The site considered here on the Escherichia coli acetyltransferase YpeA posed a problem of charge and solvation. Its few hydrophobic side chains lay among many glutamates and aspartates, with arginines interspersed. A binder had to cover the nonpolar surface while compensating any charged group that it deprived of water.

Target sequence: MEIRVFRQEDFEEVITLWERCDLLRPWNDPEMDIERKMNHDVSLFLVAEVNGDVVGTVMGGYDGHRGSAYYLGVHPEFRGRGIANALLNRLEKKLIARGCPKIQINVPEDNDMVLGMYERLGYEHADVLSLGKRLIEDEEY

Starting design, a helical minibinder of 66 residues: MSEEEELEYLVEEVEKDPKKRKRLYKKPPLSPYLYAYERYKKEGDEKAKKKFLAMLIRAYKRLLAQ

All structures and effects on binding were computed, so they are plausible estimates rather than measurements.

In the starting model, the binder's helix 3 lay against target Glu12, Ile15, Thr16 and Glu19, while helix 4 covered the target loop around Pro26 and directed arginines toward target Asp29 and Glu31. Each mutant was made from, and compared with, the best design so far. Replacements and unlabelled residues below belong to the binder.

## Mutant 1

P29S+P32A+L34W was predicted to be harmless but no improvement, and the starting design was kept. In helix 3, Pro29 had rested against target Glu12, whereas Ser29 hydrogen-bonded to it through backbone and side chain and also touched target Ile15. Ala32 retained the proline's contact with target Glu19 but not with target Ile15 or Thr16, and position 34 remained outside the interface. The polar gains may have been offset by lost packing.

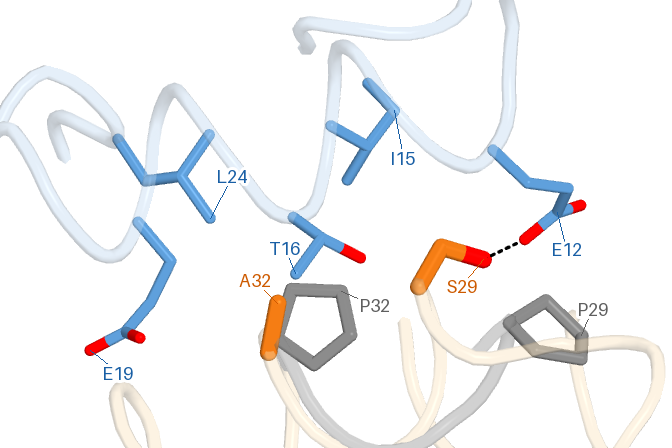
P32A and P29S near target Glu12, Ile15, Thr16 and Glu19, with old side chains gray, new ones orange and target residues blue. Each close-up shows one of several predicted models, with close polar atoms joined by dashes; some don't hold up in repeat predictions, and the text doesn't count them.

## Mutant 2

P29S+P32A+Y35R was expected to enhance affinity and became the best design so far. Ser29 and Ala32 behaved as before, and Lys27 again gained a salt bridge to target Glu12. Where Tyr35 had only leaned on target Glu19, Arg35 added a salt bridge, since arginine offers both an aliphatic stem and a cationic tip. This pairing plausibly explained the advantage over mutant 1, although the two also differed at position 34.

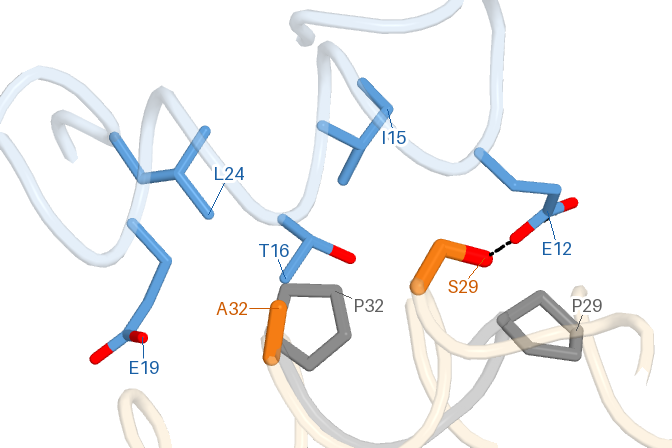
P32A and P29S beside target Glu12, Ile15, Thr16, Glu19 and Leu24.

## Mutant 3

E15K+P28L+S29E ranked far worse. Pro28 and Ser29 had both engaged target Glu12, while Glu15 of helix 1 had no lasting contact. The mutant could not be placed reliably, so its contacts were unknown. A carboxylate at position 29 might have repelled target Glu12, and losing Pro28 might have loosened the start of helix 3.

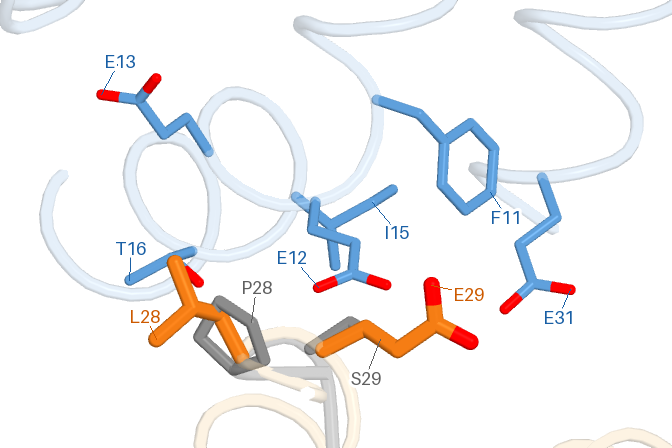
S29E and P28L with target Phe11, Glu12, Glu13 and Ile15.

## Mutant 4

E3L+K19E left predicted affinity essentially unchanged and was not retained. In helix 1, Leu3 reached target Tyr141, where Glu3 had lacked a stable partner, and position 19 stayed out of contact. Lys51 and Arg58 also gained interactions, including a salt bridge from the latter to target Glu139. Additional contacts therefore did not guarantee a better ranking.

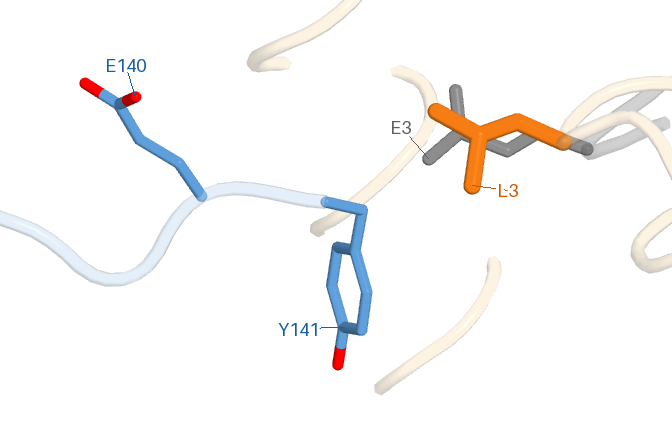
E3L beside target Glu140 and Tyr141.

## Mutant 5

A32F+R35Y was predicted to diminish binding greatly. Ala32 and Arg35 had both lain against target Glu19, and no dependable arrangement emerged without them. Tyrosine removed the positive charge, and a phenyl ring may have been too bulky for position 32, but the effects could not be separated.

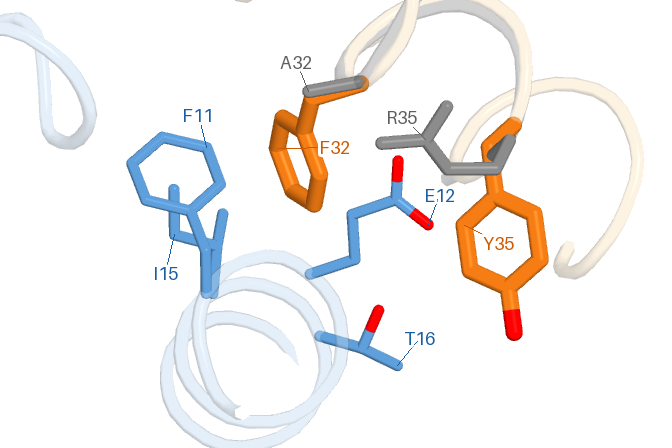
A32F and R35Y near target Phe11, Glu12, Ile15 and Thr16, with the old binder superposed on the new pose.

## Mutant 6

A large reduction in affinity was expected for P28Y+R58V. Pro28 had touched target Glu12, and Arg58 of helix 4 had bridged target Asp29 and Glu31. The new complex was too uncertain to interpret, but a short, neutral valine could not have supplied those salt bridges, which probably contributed to the loss.

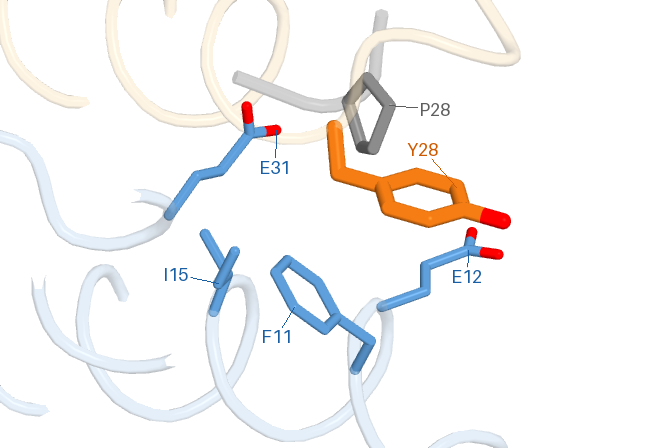
P28Y near target Phe11, Glu12, Ile15 and Glu31, with the old binder overlaid on the new pose.

## Mutant 7

K51H+F52V+R58H ranked slightly worse. Lys51 had rested on target Pro26, and Phe52 had spanned target Leu24, Arg25 and Pro26. The binder now sat differently: His51 only grazed that loop, Val52 brushed target Glu19, and His58 exchanged the arginine's salt bridges for packing against target Pro26 and a hydrogen bond to its backbone. The contacts did not explain why so much rearrangement cost so little.

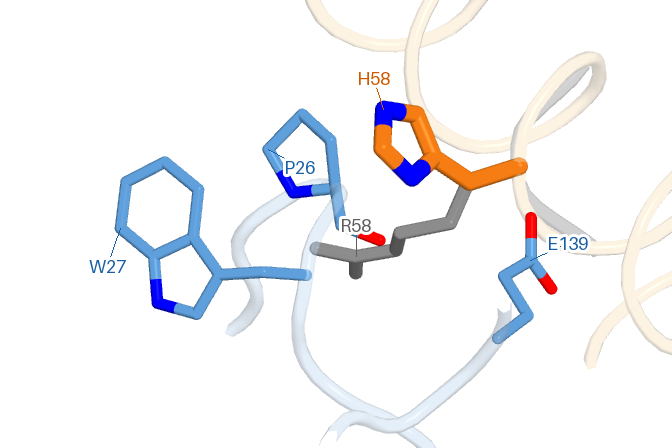
R58H with target Pro26, Trp27 and Glu139, the old binder being superposed on the new pose.

## Mutant 8

E3W+E6I+A48F was predicted to be harmful. Neither glutamate of helix 1 had held a steady contact, whereas Ala48 of helix 4 had sat against target Pro26. Phenylalanine may have crowded this close approach, although the mutant's placement was too doubtful to show it.

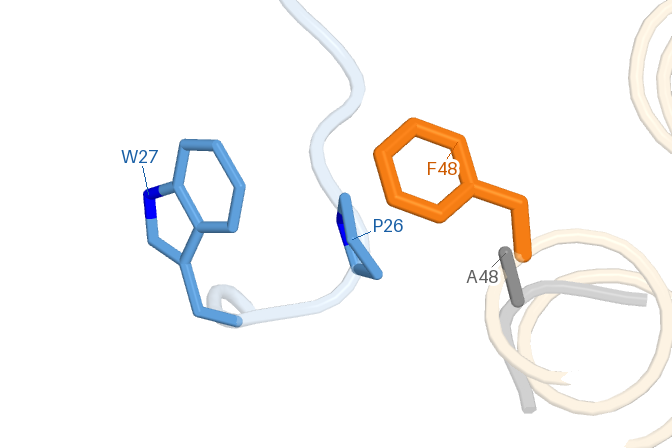
A48F beside target Pro26 and Trp27.

## Mutant 9

With K27H+R62Y, predicted binding diminished sharply. Lys27, in the loop before helix 3, had paired with target Glu12, and Arg62 of helix 4 with target Glu31. No trustworthy complex was obtained. Both new side chains would be largely neutral, so lost charge complementarity was a reasonable explanation.

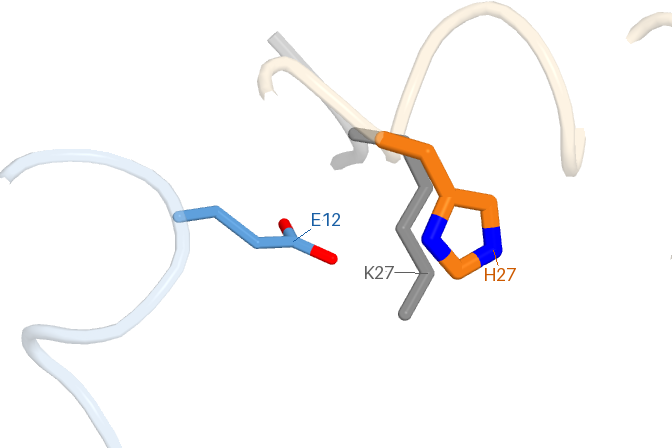
K27H beside target Glu12.

## Mutant 10

E3L+K49A was predicted to boost binding and was carried forward. Leu3 again met target Tyr141, putting a nonpolar side chain in place of an acid near the target's acidic C terminus. Position 49 in helix 4 had no persistent contact before or after. Because E3L had brought no net gain alongside K19E, the improvement could not be assigned to leucine alone.

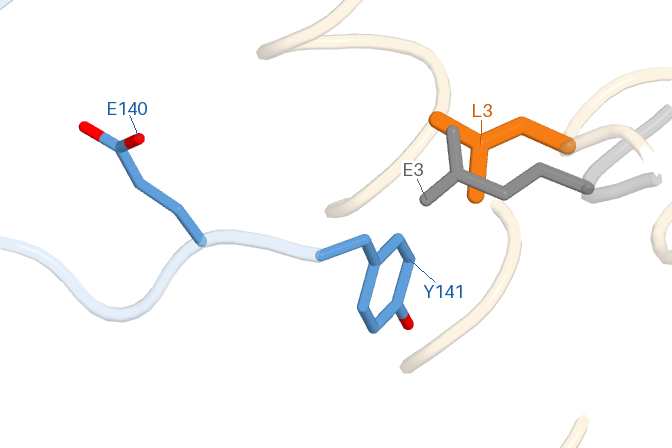
E3L with target Glu140 and Tyr141.

## Mutant 11

S29E+A32P+R35Y was expected to reduce affinity. Glu29 lost the serine's hydrogen bonds and set a negative charge beside target Glu12, while Tyr35 touched target Glu19 without a salt bridge. Pro32 recovered packing against target Ile15 and Thr16, and the binder's N-terminal backbone hydrogen-bonded to target Tyr141, but these gains apparently did not compensate.

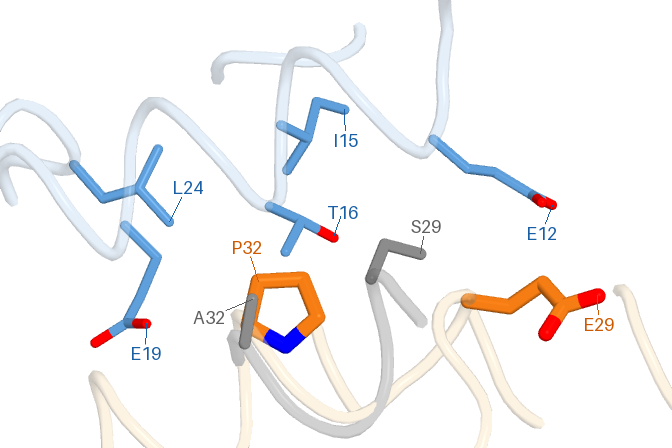
A32P and S29E near target Glu12, Ile15, Thr16 and Glu19.

## Mutant 12

E15M+Y25E+L56I ranked about the same and was not adopted. None of these positions, in helices 1, 2 and 4 respectively, engaged the target consistently in either form. Lys51 switched its salt bridge from target Asp138 to target Glu140, presumably a nearly even exchange.

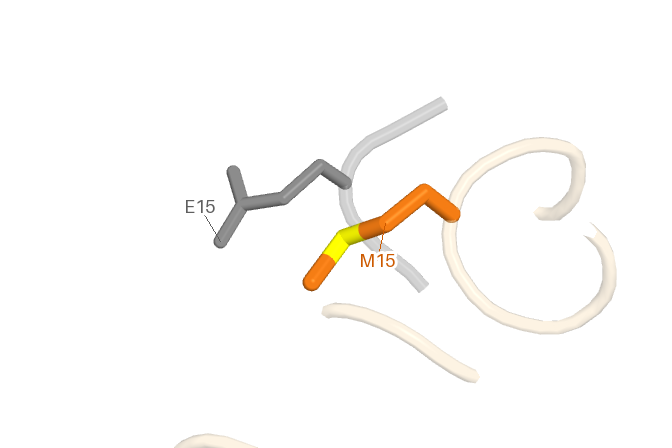
E15M, with no target residue near enough to be drawn.

## Mutant 13

K27L+R35Y+K47E was predicted to be harmful. Leu27 settled against target Glu12, which Lys27 had only skimmed in the current model, and position 47 remained out of contact. Tyr35 escaped the arginine's unfavorable proximity to target Arg20 but forfeited the salt bridge to target Glu19. The result suggested that this bridge was worth the nearby repulsion, although the other replacements also made the binder more negative against an acidic surface.

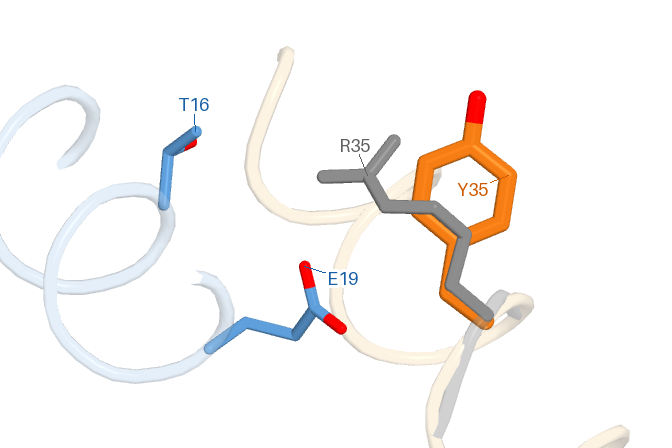
R35Y beside target Thr16 and Glu19.

## Mutant 14

K27L+S29E+A32R ranked far worse. The original residues had lain along the target helix bearing Glu12, Ile15 and Glu19, and their successors could not be located with confidence. Glu29 may again have been repelled, and arginine, despite its complementary charge, may not have fitted the space occupied by Ala32.

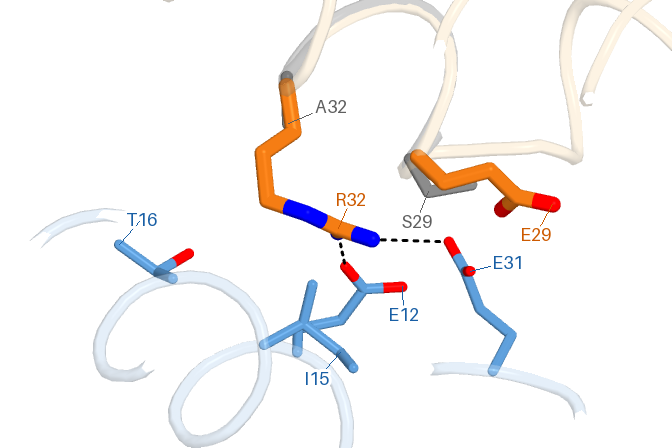
A32R and S29E near target Glu12, Ile15, Thr16 and Glu31, with the old binder overlaid on the new pose.

## Mutant 15

S29P+A32P+R35Y, which restored the starting residues at these positions, was expected to reduce affinity. All three still packed against the target helix, Pro32 more broadly than alanine, but the hydrogen bonds to target Glu12 and the salt bridge to target Glu19 disappeared. The reversal supported the replacements of mutant 2 as a group and suggested that polar pairing mattered more here than extra packing.

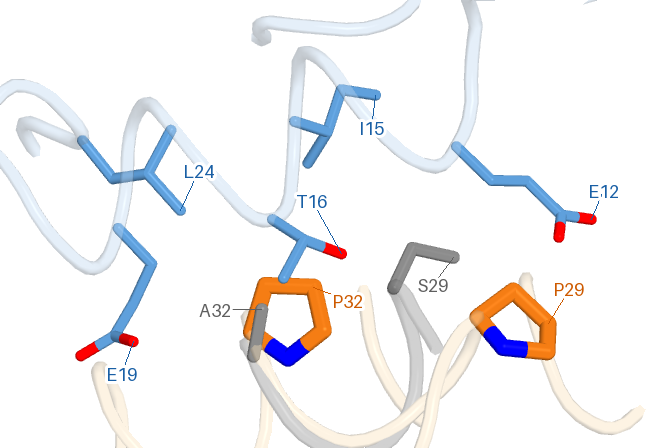
A32P and S29P with target Glu12, Ile15, Thr16 and Glu19.

## Mutant 16

A32Q+Y33V+R58K was predicted to be very harmful. Tyr33 had laid its ring against target Ile15 and Leu24 while hydrogen-bonding to target Glu31, a dual role unavailable to valine. Glutamine enlarged position 32, and lysine kept the charge of Arg58 without its broad guanidinium group. Any of these might have mattered, and no reliable binding geometry was available to distinguish them.

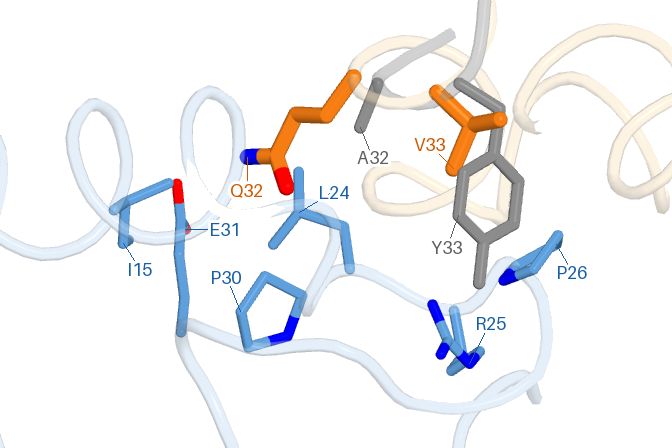
Y33V and A32Q near target Ile15, Leu24, Pro30 and Glu31, with the old binder superposed on the new pose.

## Mutant 17

Y9K+K20F+L30I was predicted to be helpful and became the best design so far. These positions, in helices 1, 2 and 3 respectively, made no sustained contact with the target before or after, so the interface did not explain the gain. An effect on the binder's own packing or net charge was possible.

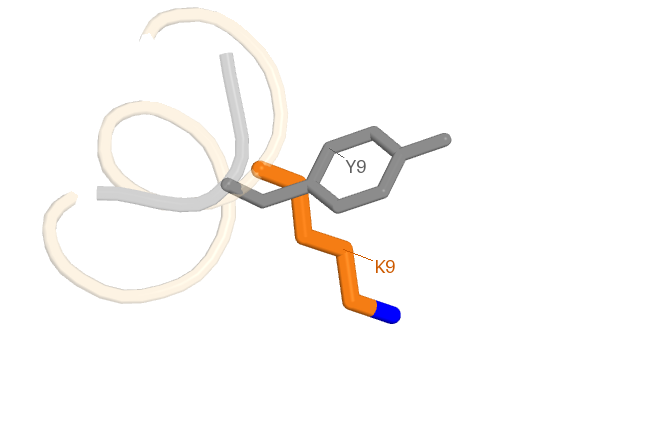
Y9K, with no target residue within drawing distance.

## Mutant 18

L3Y+R35H+F52D was expected to reduce affinity severely. The binder shifted to another orientation, in which Tyr3 and His35 no longer held target Tyr141 and Glu19. Whereas Phe52 had covered the target loop from Leu24 to Pro26, Asp52 lay near the like charge of target Glu19. Lost nonpolar packing and poorer electrostatics probably acted together.

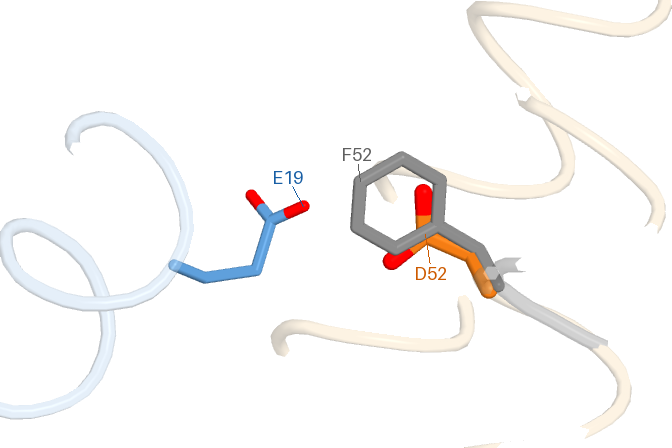
F52D beside target Glu19, with the old binder overlaid on the new pose.

## The resulting design

The best design overall was mutant 17, which carried E3L+Y9K+K20F+P29S+L30I+P32A+Y35R+K49A. It ranked far better than the start, and its interface was predicted with moderate confidence.

Final sequence: MSLEEELEKLVEEVEKDPKFRKRLYKKPSISAYLRAYERYKKEGDEKAAKKFLAMLIRAYKRLLAQ

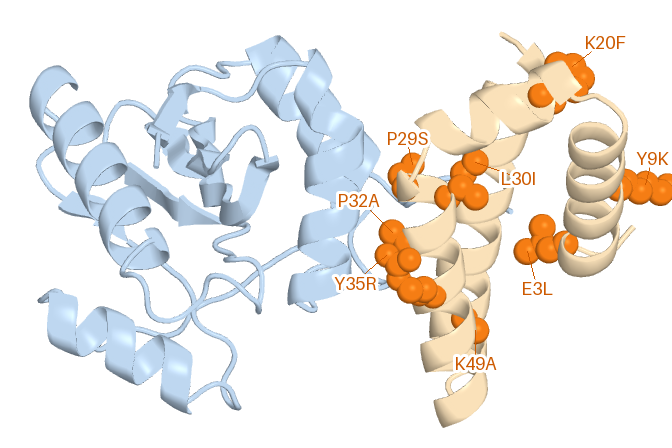
The final complex, with the target pale blue, the binder pale orange and side chains that differ from the start as orange spheres.

The predictions favored a binder that surrounded a small nonpolar core with partners for the target's carboxylates. In that core, aromatic Tyr33 covered target Ile15 and Leu24, Phe52 and the small Ala48 met the target loop at Pro26, and Met55 lay on target Pro30. Around it, Lys27 paired with target Glu12, Arg35 with target Glu19, Arg39 with target Asp22, Lys51 with target Asp138, Arg58 with target Asp29 and Glu31, and Arg62 with target Glu31. Against the target helix, the preferred residues were compact: proline at 28, a hydrogen-bonding serine at 29 and alanine at 32. Nonpolar Leu3 and Ala54 met target Tyr141.

The predictions disfavored mutants with an acid at position 29 or 52, a bulky side chain at 28, 32 or 48, no aromatic ring at 33 or 52, or no arginine at 35, 58 or 62. Because replacements were always made in combination, these preferences remained inferences, best supported for Ser29, Ala32 and Arg35 taken together.